Nanobody design against the ribonuclease P protein component

A loop arginine, flanked in sequence by isoleucine, glycine, leucine and proline, placed a positive charge amid the nonpolar residues of the site studied here. It belonged to the protein component of bacterial ribonuclease P, the enzyme that trims the 5′ leader from precursor tRNA. All structures and binding outcomes described below were computed, and none was measured.

Target sequence: MKATKDILKTLETIKKRAHFVAMNTGGKKWVAESLILQAMPSDTLTPESGKIEIGFTVTKKVGNAVIRNRIKRRLRAVAAEIIAPKAKKGYRYNVIGRLPALTADAEKLRSDLRWCLKRLDQLDT

Starting nanobody: QVQLVETGGGLVQAGGSLRLSCAASGSTSGILDMGWFRQAPGKEREFVATIIWSSGSTYYADSVKGRFTISRDNGKNMVYLQMHSLKPEDTAIYYCAAEVFDEQGPYPYEIYWGQGTQVTVSS

Residues were numbered sequentially along each chain, without an antibody numbering scheme. In the starting model, that arginine, target R98, formed salt bridges with binder D33 and E99. CDR2 gathered around target E33, CDR3 stretched from target K29 to K61, and framework residues F37 and F47 met the helix carrying target L99 and L102. In each round, a script made one or more replacements in the incumbent, the best design up to that point, and the variant was compared with it.

(1) E103->R, in CDR3, gave a poorer predicted binder, and the starting design remained the incumbent. The glutamate had only grazed target K29, and the variant could not be placed on the target with confidence. Reversing a charge beside a lysine might have been unfavorable in this setting, but so marginal a contact offered little explanation.

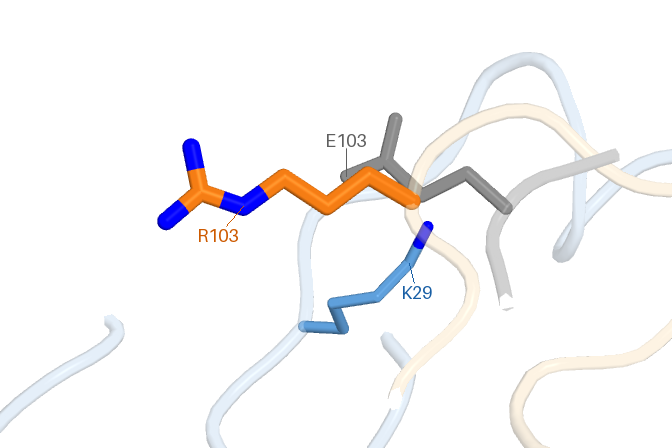
E103->R beside target K29, with the variant laid onto the earlier design's pose; the old side chain is gray, the new one orange and target residues blue. The close-ups each come from a single predicted structure, whose polar contacts are dashed; the text follows the consensus of the predictions, so the two can differ.

(2) With L32->E in CDR1, predicted affinity decreased sharply, and the replacement was discarded. The leucine had rested against target V31 and R98, whereas the variant had no reliable pose. Although a glutamate might seem a natural partner for arginine, the result suggested that this spot called for a nonpolar side chain, able to cover the valine and the arginine's hydrocarbon stem.

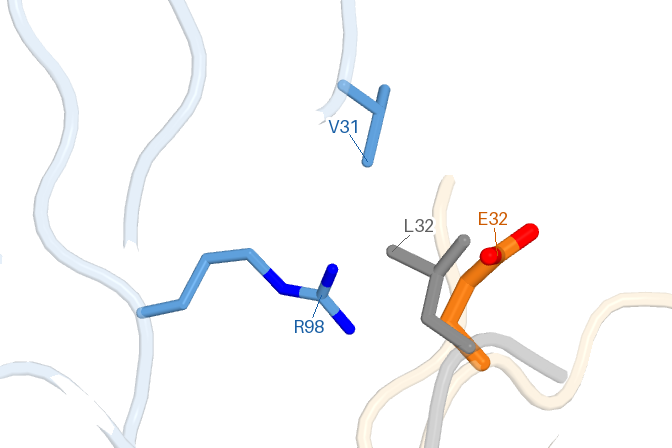
L32->E, shown with target V31 and R98.

(3) Y107->A, in CDR3, decreased predicted affinity and was not kept. The tyrosine had lain against target T57, and no dependable binding mode emerged once it was cut back to a methyl group. The cost may have come from lost contact or from an altered loop shape; the model could not distinguish these.

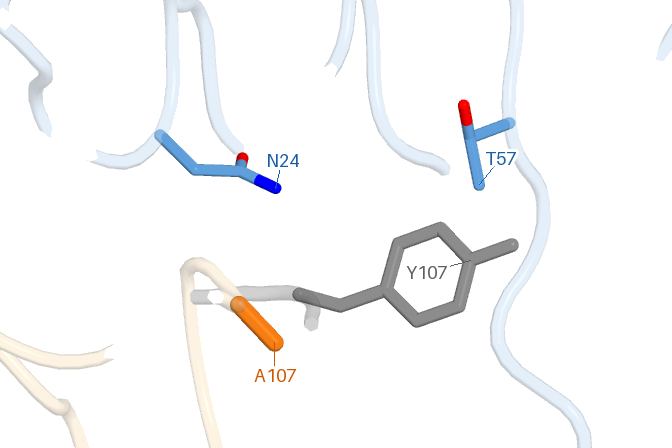
Y107->A, shown with target N24 and T57.

(4) The CDR2 replacement S55->D produced a much poorer predicted binder, leaving the incumbent in place. The serine had joined binder S57 and Y59 in hydrogen bonding to target E33. The variant's placement was uncertain, but a likely cause was that aspartate exchanged a hydrogen-bond donor for a negative charge directly beside another carboxylate.

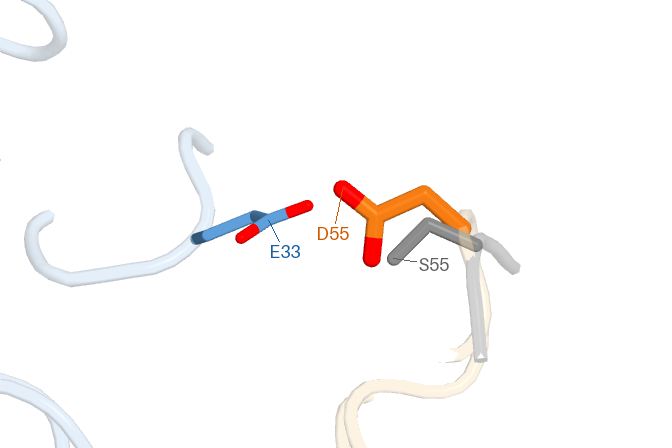
S55->D near target E33, with the variant laid onto the earlier design's pose.

(5) E110->D, in CDR3, increased predicted affinity by a large margin, and the variant became the incumbent. Both acids formed a salt bridge with target K61, so the contacts alone did not account for the difference. Aspartate is one methylene shorter and may have held the same charge pair with less side-chain freedom to lose.

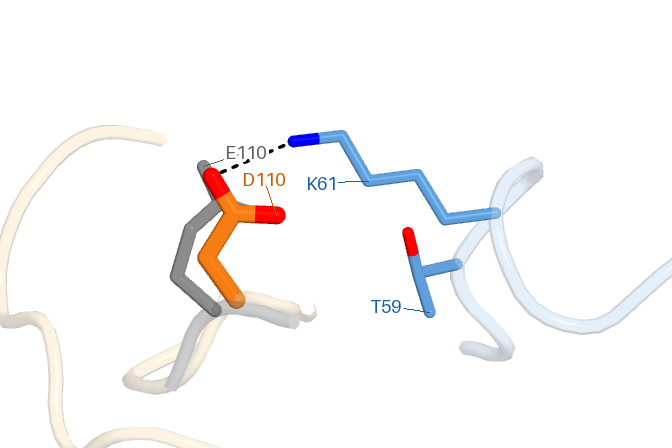
E110->D, shown with target T59 and K61.

(6) S55->N + S57->Q + Y59->W + Y107->I made a far poorer predicted binder and was set aside. The three CDR2 residues had all hydrogen bonded to target E33, and binder Y59 had also covered target P100 and A104. The variant yielded no trustworthy pose. Their successors could still donate hydrogen bonds but were all larger, so crowding around the glutamate was plausible, although the CDR3 replacement could also have contributed.

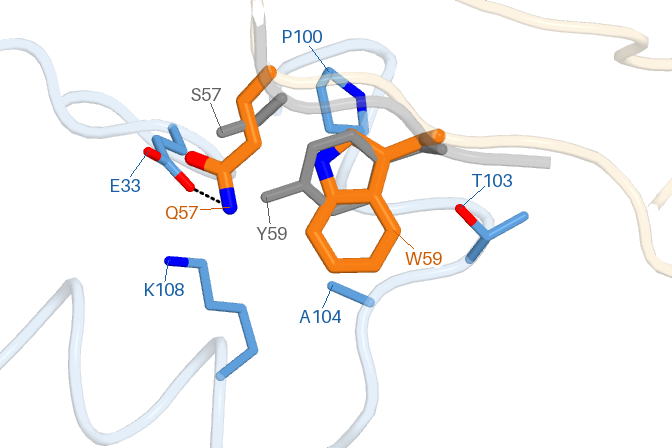
Y59->W and S57->Q, shown with target E33, P100, T103, A104 and K108.

(7) Predicted affinity decreased greatly after D33->N in CDR1, and the incumbent stood. The aspartate's salt bridge with target R98 gave way to glancing contacts with target R98, L99 and P100. Hydrogen bonds from binder E44 to target N64 and from binder S57 to target E33 also disappeared, while binder P108 gained contact with target K29. Such scattered changes suggested a shift across the interface, so the decrease could not be assigned to the salt bridge alone.

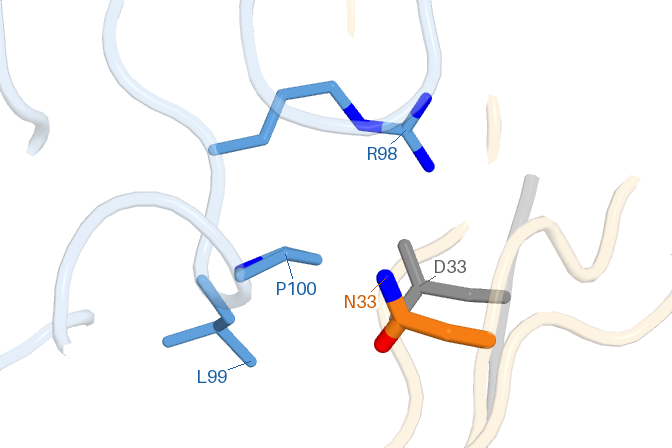
D33->N, shown with target R98, L99 and P100.

(8) I52->V, in CDR2, gave a better predicted binder, which took over as the incumbent. Valine lay against target E33 just as isoleucine had. Binder S55 lost its hydrogen bond to that glutamate, but new packing appeared between binder Y59 and target E33, binder F101 and target I36, and binder E103 and target K29. Removing one carbon may have let the neighboring loops settle closer.

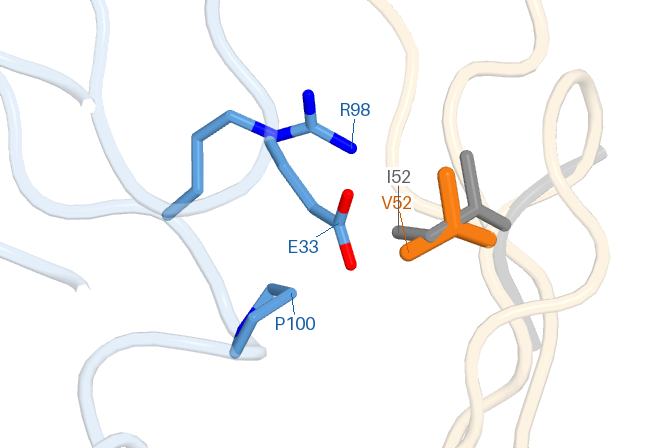
I52->V, shown with target E33, R98 and P100.

(9) G30->S + D33->A + E103->R + Y107->N increased predicted affinity, and all four replacements were carried forward. In CDR1, position 30 made no stable contact either way, and A33 merely brushed target R98, giving up the salt bridge and contact with target L99. In CDR3, R103 hydrogen bonded to the backbone of target K29, where glutamate had simply packed against that residue. N107 lightly touched target N24, replacing a tyrosine that by then had no lasting contact. Binder S55 regained its bond to target E33, binder T50 met target L99, and binder Y109 met target R98. No single replacement could be credited. Still, the salt bridge from binder D33 was evidently dispensable here, and E103->R, unfavorable alone in round 1, was acceptable in this context.

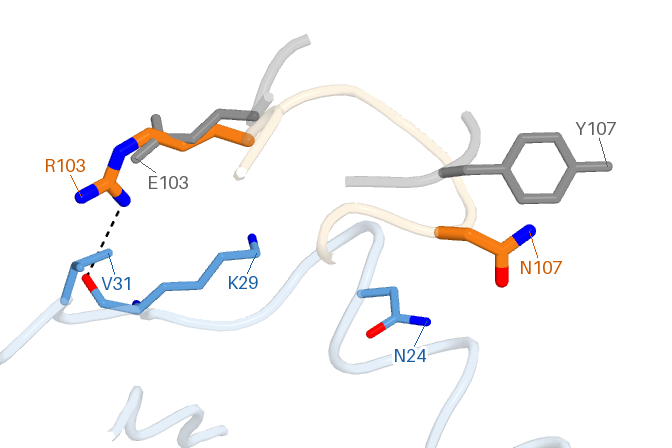
E103->R and Y107->N, shown with target N24, K29 and V31.

(10) G105->Q, in CDR3, left predicted affinity essentially unchanged, so the incumbent was retained. The glycine had just reached target N24, while the glutamine found no consistent partner and probably faced solvent. The bond from binder R103 to the backbone of target K29 vanished at no apparent cost, suggesting that it contributed little.

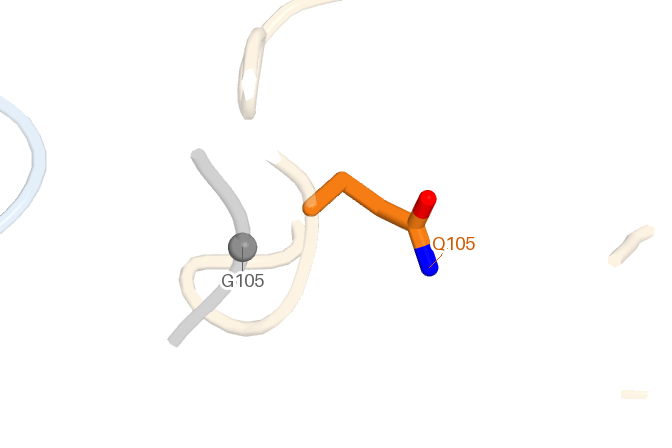
G105->Q, with no target residue close enough to be drawn.

(11) A poorer predicted binder resulted from I111->E in CDR3, and it was not adopted. The isoleucine had fitted against target T59, K61 and L99. Glutamate preserved the backbone hydrogen bond to target K61 and the contact with target T59, to which it added a hydrogen bond, but it no longer packed against the lysine or leucine. That new bond, and a new contact between binder F37 and target L102, apparently did not repay the lost nonpolar burial.

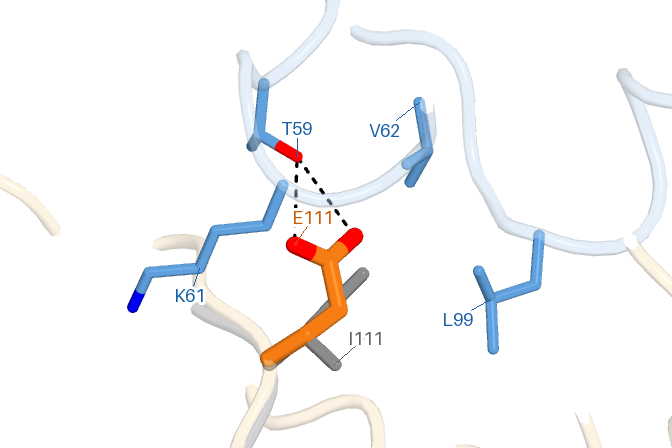
I111->E, shown with target T59, K61, V62 and L99.

(12) For L32->D + S55->K + F101->Y + G105->R, which spanned all three CDRs, predicted affinity decreased steeply, and the incumbent was kept. D32 retained a backbone hydrogen bond to target R98 but lost the leucine's packing with target V31 and R98. Y101 also lost target V31, while staying against target K29 and I36. K55, despite its complementary charge, scarcely reached target E33, and R105 had no steady partner. Binder V52 and Y59 ceased to pack against target E33, and binder R103 lost its backbone partner. Uncovering target V31 was a plausible cause, in keeping with round 2, but was not isolated.

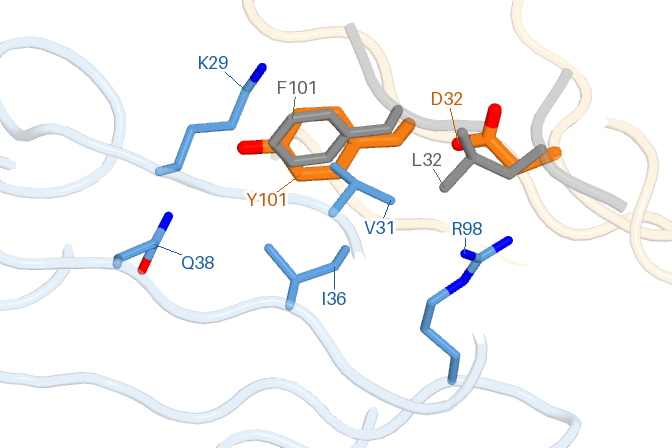
F101->Y and L32->D, shown with target K29, V31, I36, Q38 and R98.

(13) The variant V52->T + Y59->F + F101->M + P106->V was a poorer predicted binder and was dropped. In CDR2, T52 only skimmed target E33 and P100. F59, lacking the hydroxyl, kept target P100 but lost the hydrogen bond and packing with target E33, as well as contact with target A104. In CDR3, M101 held target K29 and I36 but not V31, V106 lacked the proline's backbone hydrogen bond to target N24, and R103 let go of target K29. The decrease may have reflected several small losses together.

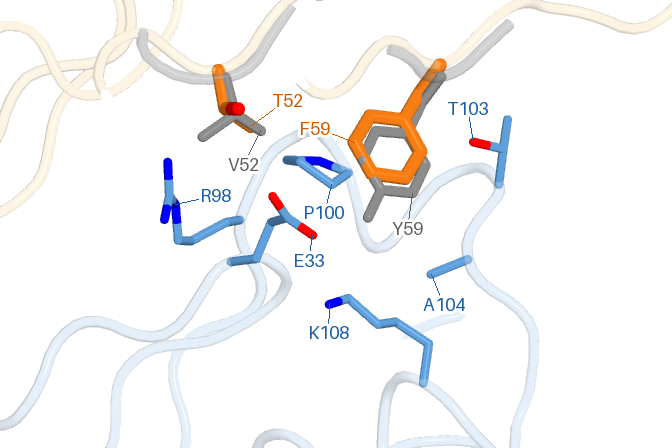
Y59->F and V52->T, shown with target E33, R98, P100, T103, A104 and K108.

(14) L32->F + T50->A + P106->D + P108->G decreased predicted affinity markedly and did not displace the incumbent. F32 reproduced the leucine's contacts with target V31 and R98, and A50 in CDR2 kept target L99 but lost P100. D106 gave up the backbone bond to target N24 and only grazed target T57, while G108 retained little of the proline's contact with target N24. Binder Y109 lost target I36 but bonded to the backbone of target L99, binder F37 gained target L102, and binder R103 lost its hydrogen bond. Removing two prolines may have loosened CDR3, although the other replacements could not be excluded.

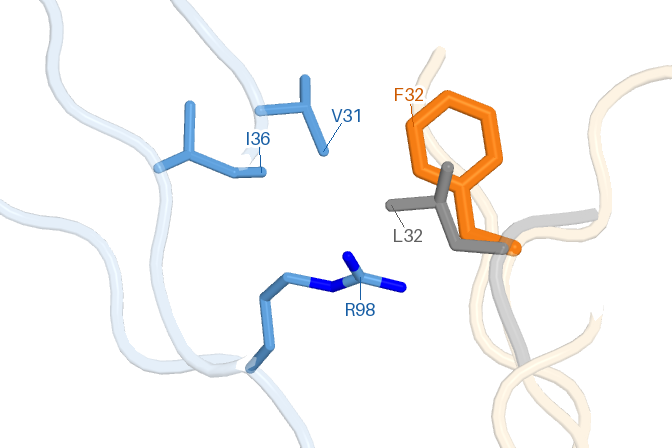
L32->F, shown with target V31, I36 and R98.

(15) S55->T + S57->I + D110->G + I111->W yielded a much poorer predicted binder, and none of the replacements was kept. The serines had hydrogen bonded to target E33, D110 had paired with target K61, and I111 had lain against target T59, K61 and L99. No confident complex was obtained. Removing a hydroxyl in CDR2 and a charge in CDR3, while introducing a bulky indole, probably disturbed two separate parts of the interface.

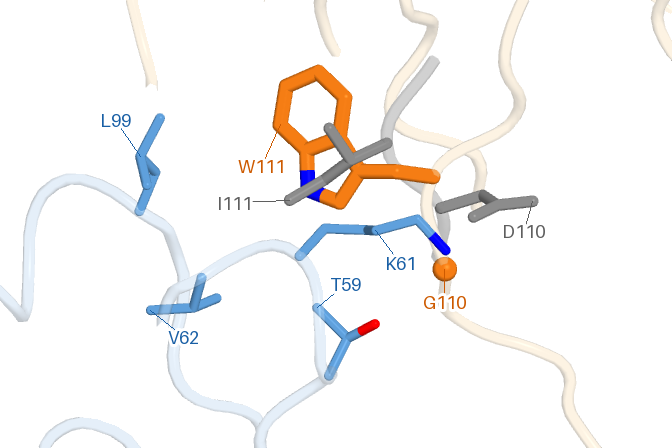
I111->W and D110->G, shown with target T59, K61, V62 and L99.

The best design overall was that of round 9, carrying G30->S + D33->A + I52->V + E103->R + Y107->N + E110->D. It was a far better predicted binder than the starting nanobody, and its interface was modelled with confidence.

Final nanobody: QVQLVETGGGLVQAGGSLRLSCAASGSTSSILAMGWFRQAPGKEREFVATIVWSSGSTYYADSVKGRFTISRDNGKNMVYLQMHSLKPEDTAIYYCAAEVFDRQGPNPYDIYWGQGTQVTVSS

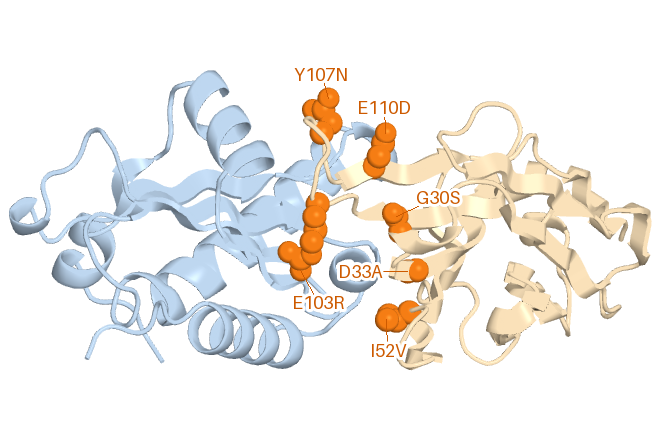
The whole final complex, with the target pale blue, the binder pale orange and the side chains that differ from the start as orange spheres.

Taken together, the predictions favored nonpolar cover at the center of this site, with compact polar partners around it. Binder L32 and F101 covered target V31, and binder I111 lay against target T59, K61 and L99. Binder F37, F47, E99 and Y109 completed the surface around target R98, L99 and L102, with E99 supplying the remaining salt bridge to the arginine, although these four were never varied. Target K61 was best served by a short acid at binder position 110. Target E33 was best met by the hydroxyls of binder S55, S57 and Y59, with a small nonpolar valine at position 52. Binder position 105 tolerated glutamine, and the outcomes at binder positions 33, 103 and 107 depended on the residue chosen or on the accompanying sequence. The predictions argued against acids at binder positions 32, 55 and 111 and, less certainly because the replacements came in groups, against enlarging the residues around target E33 or removing the CDR3 prolines.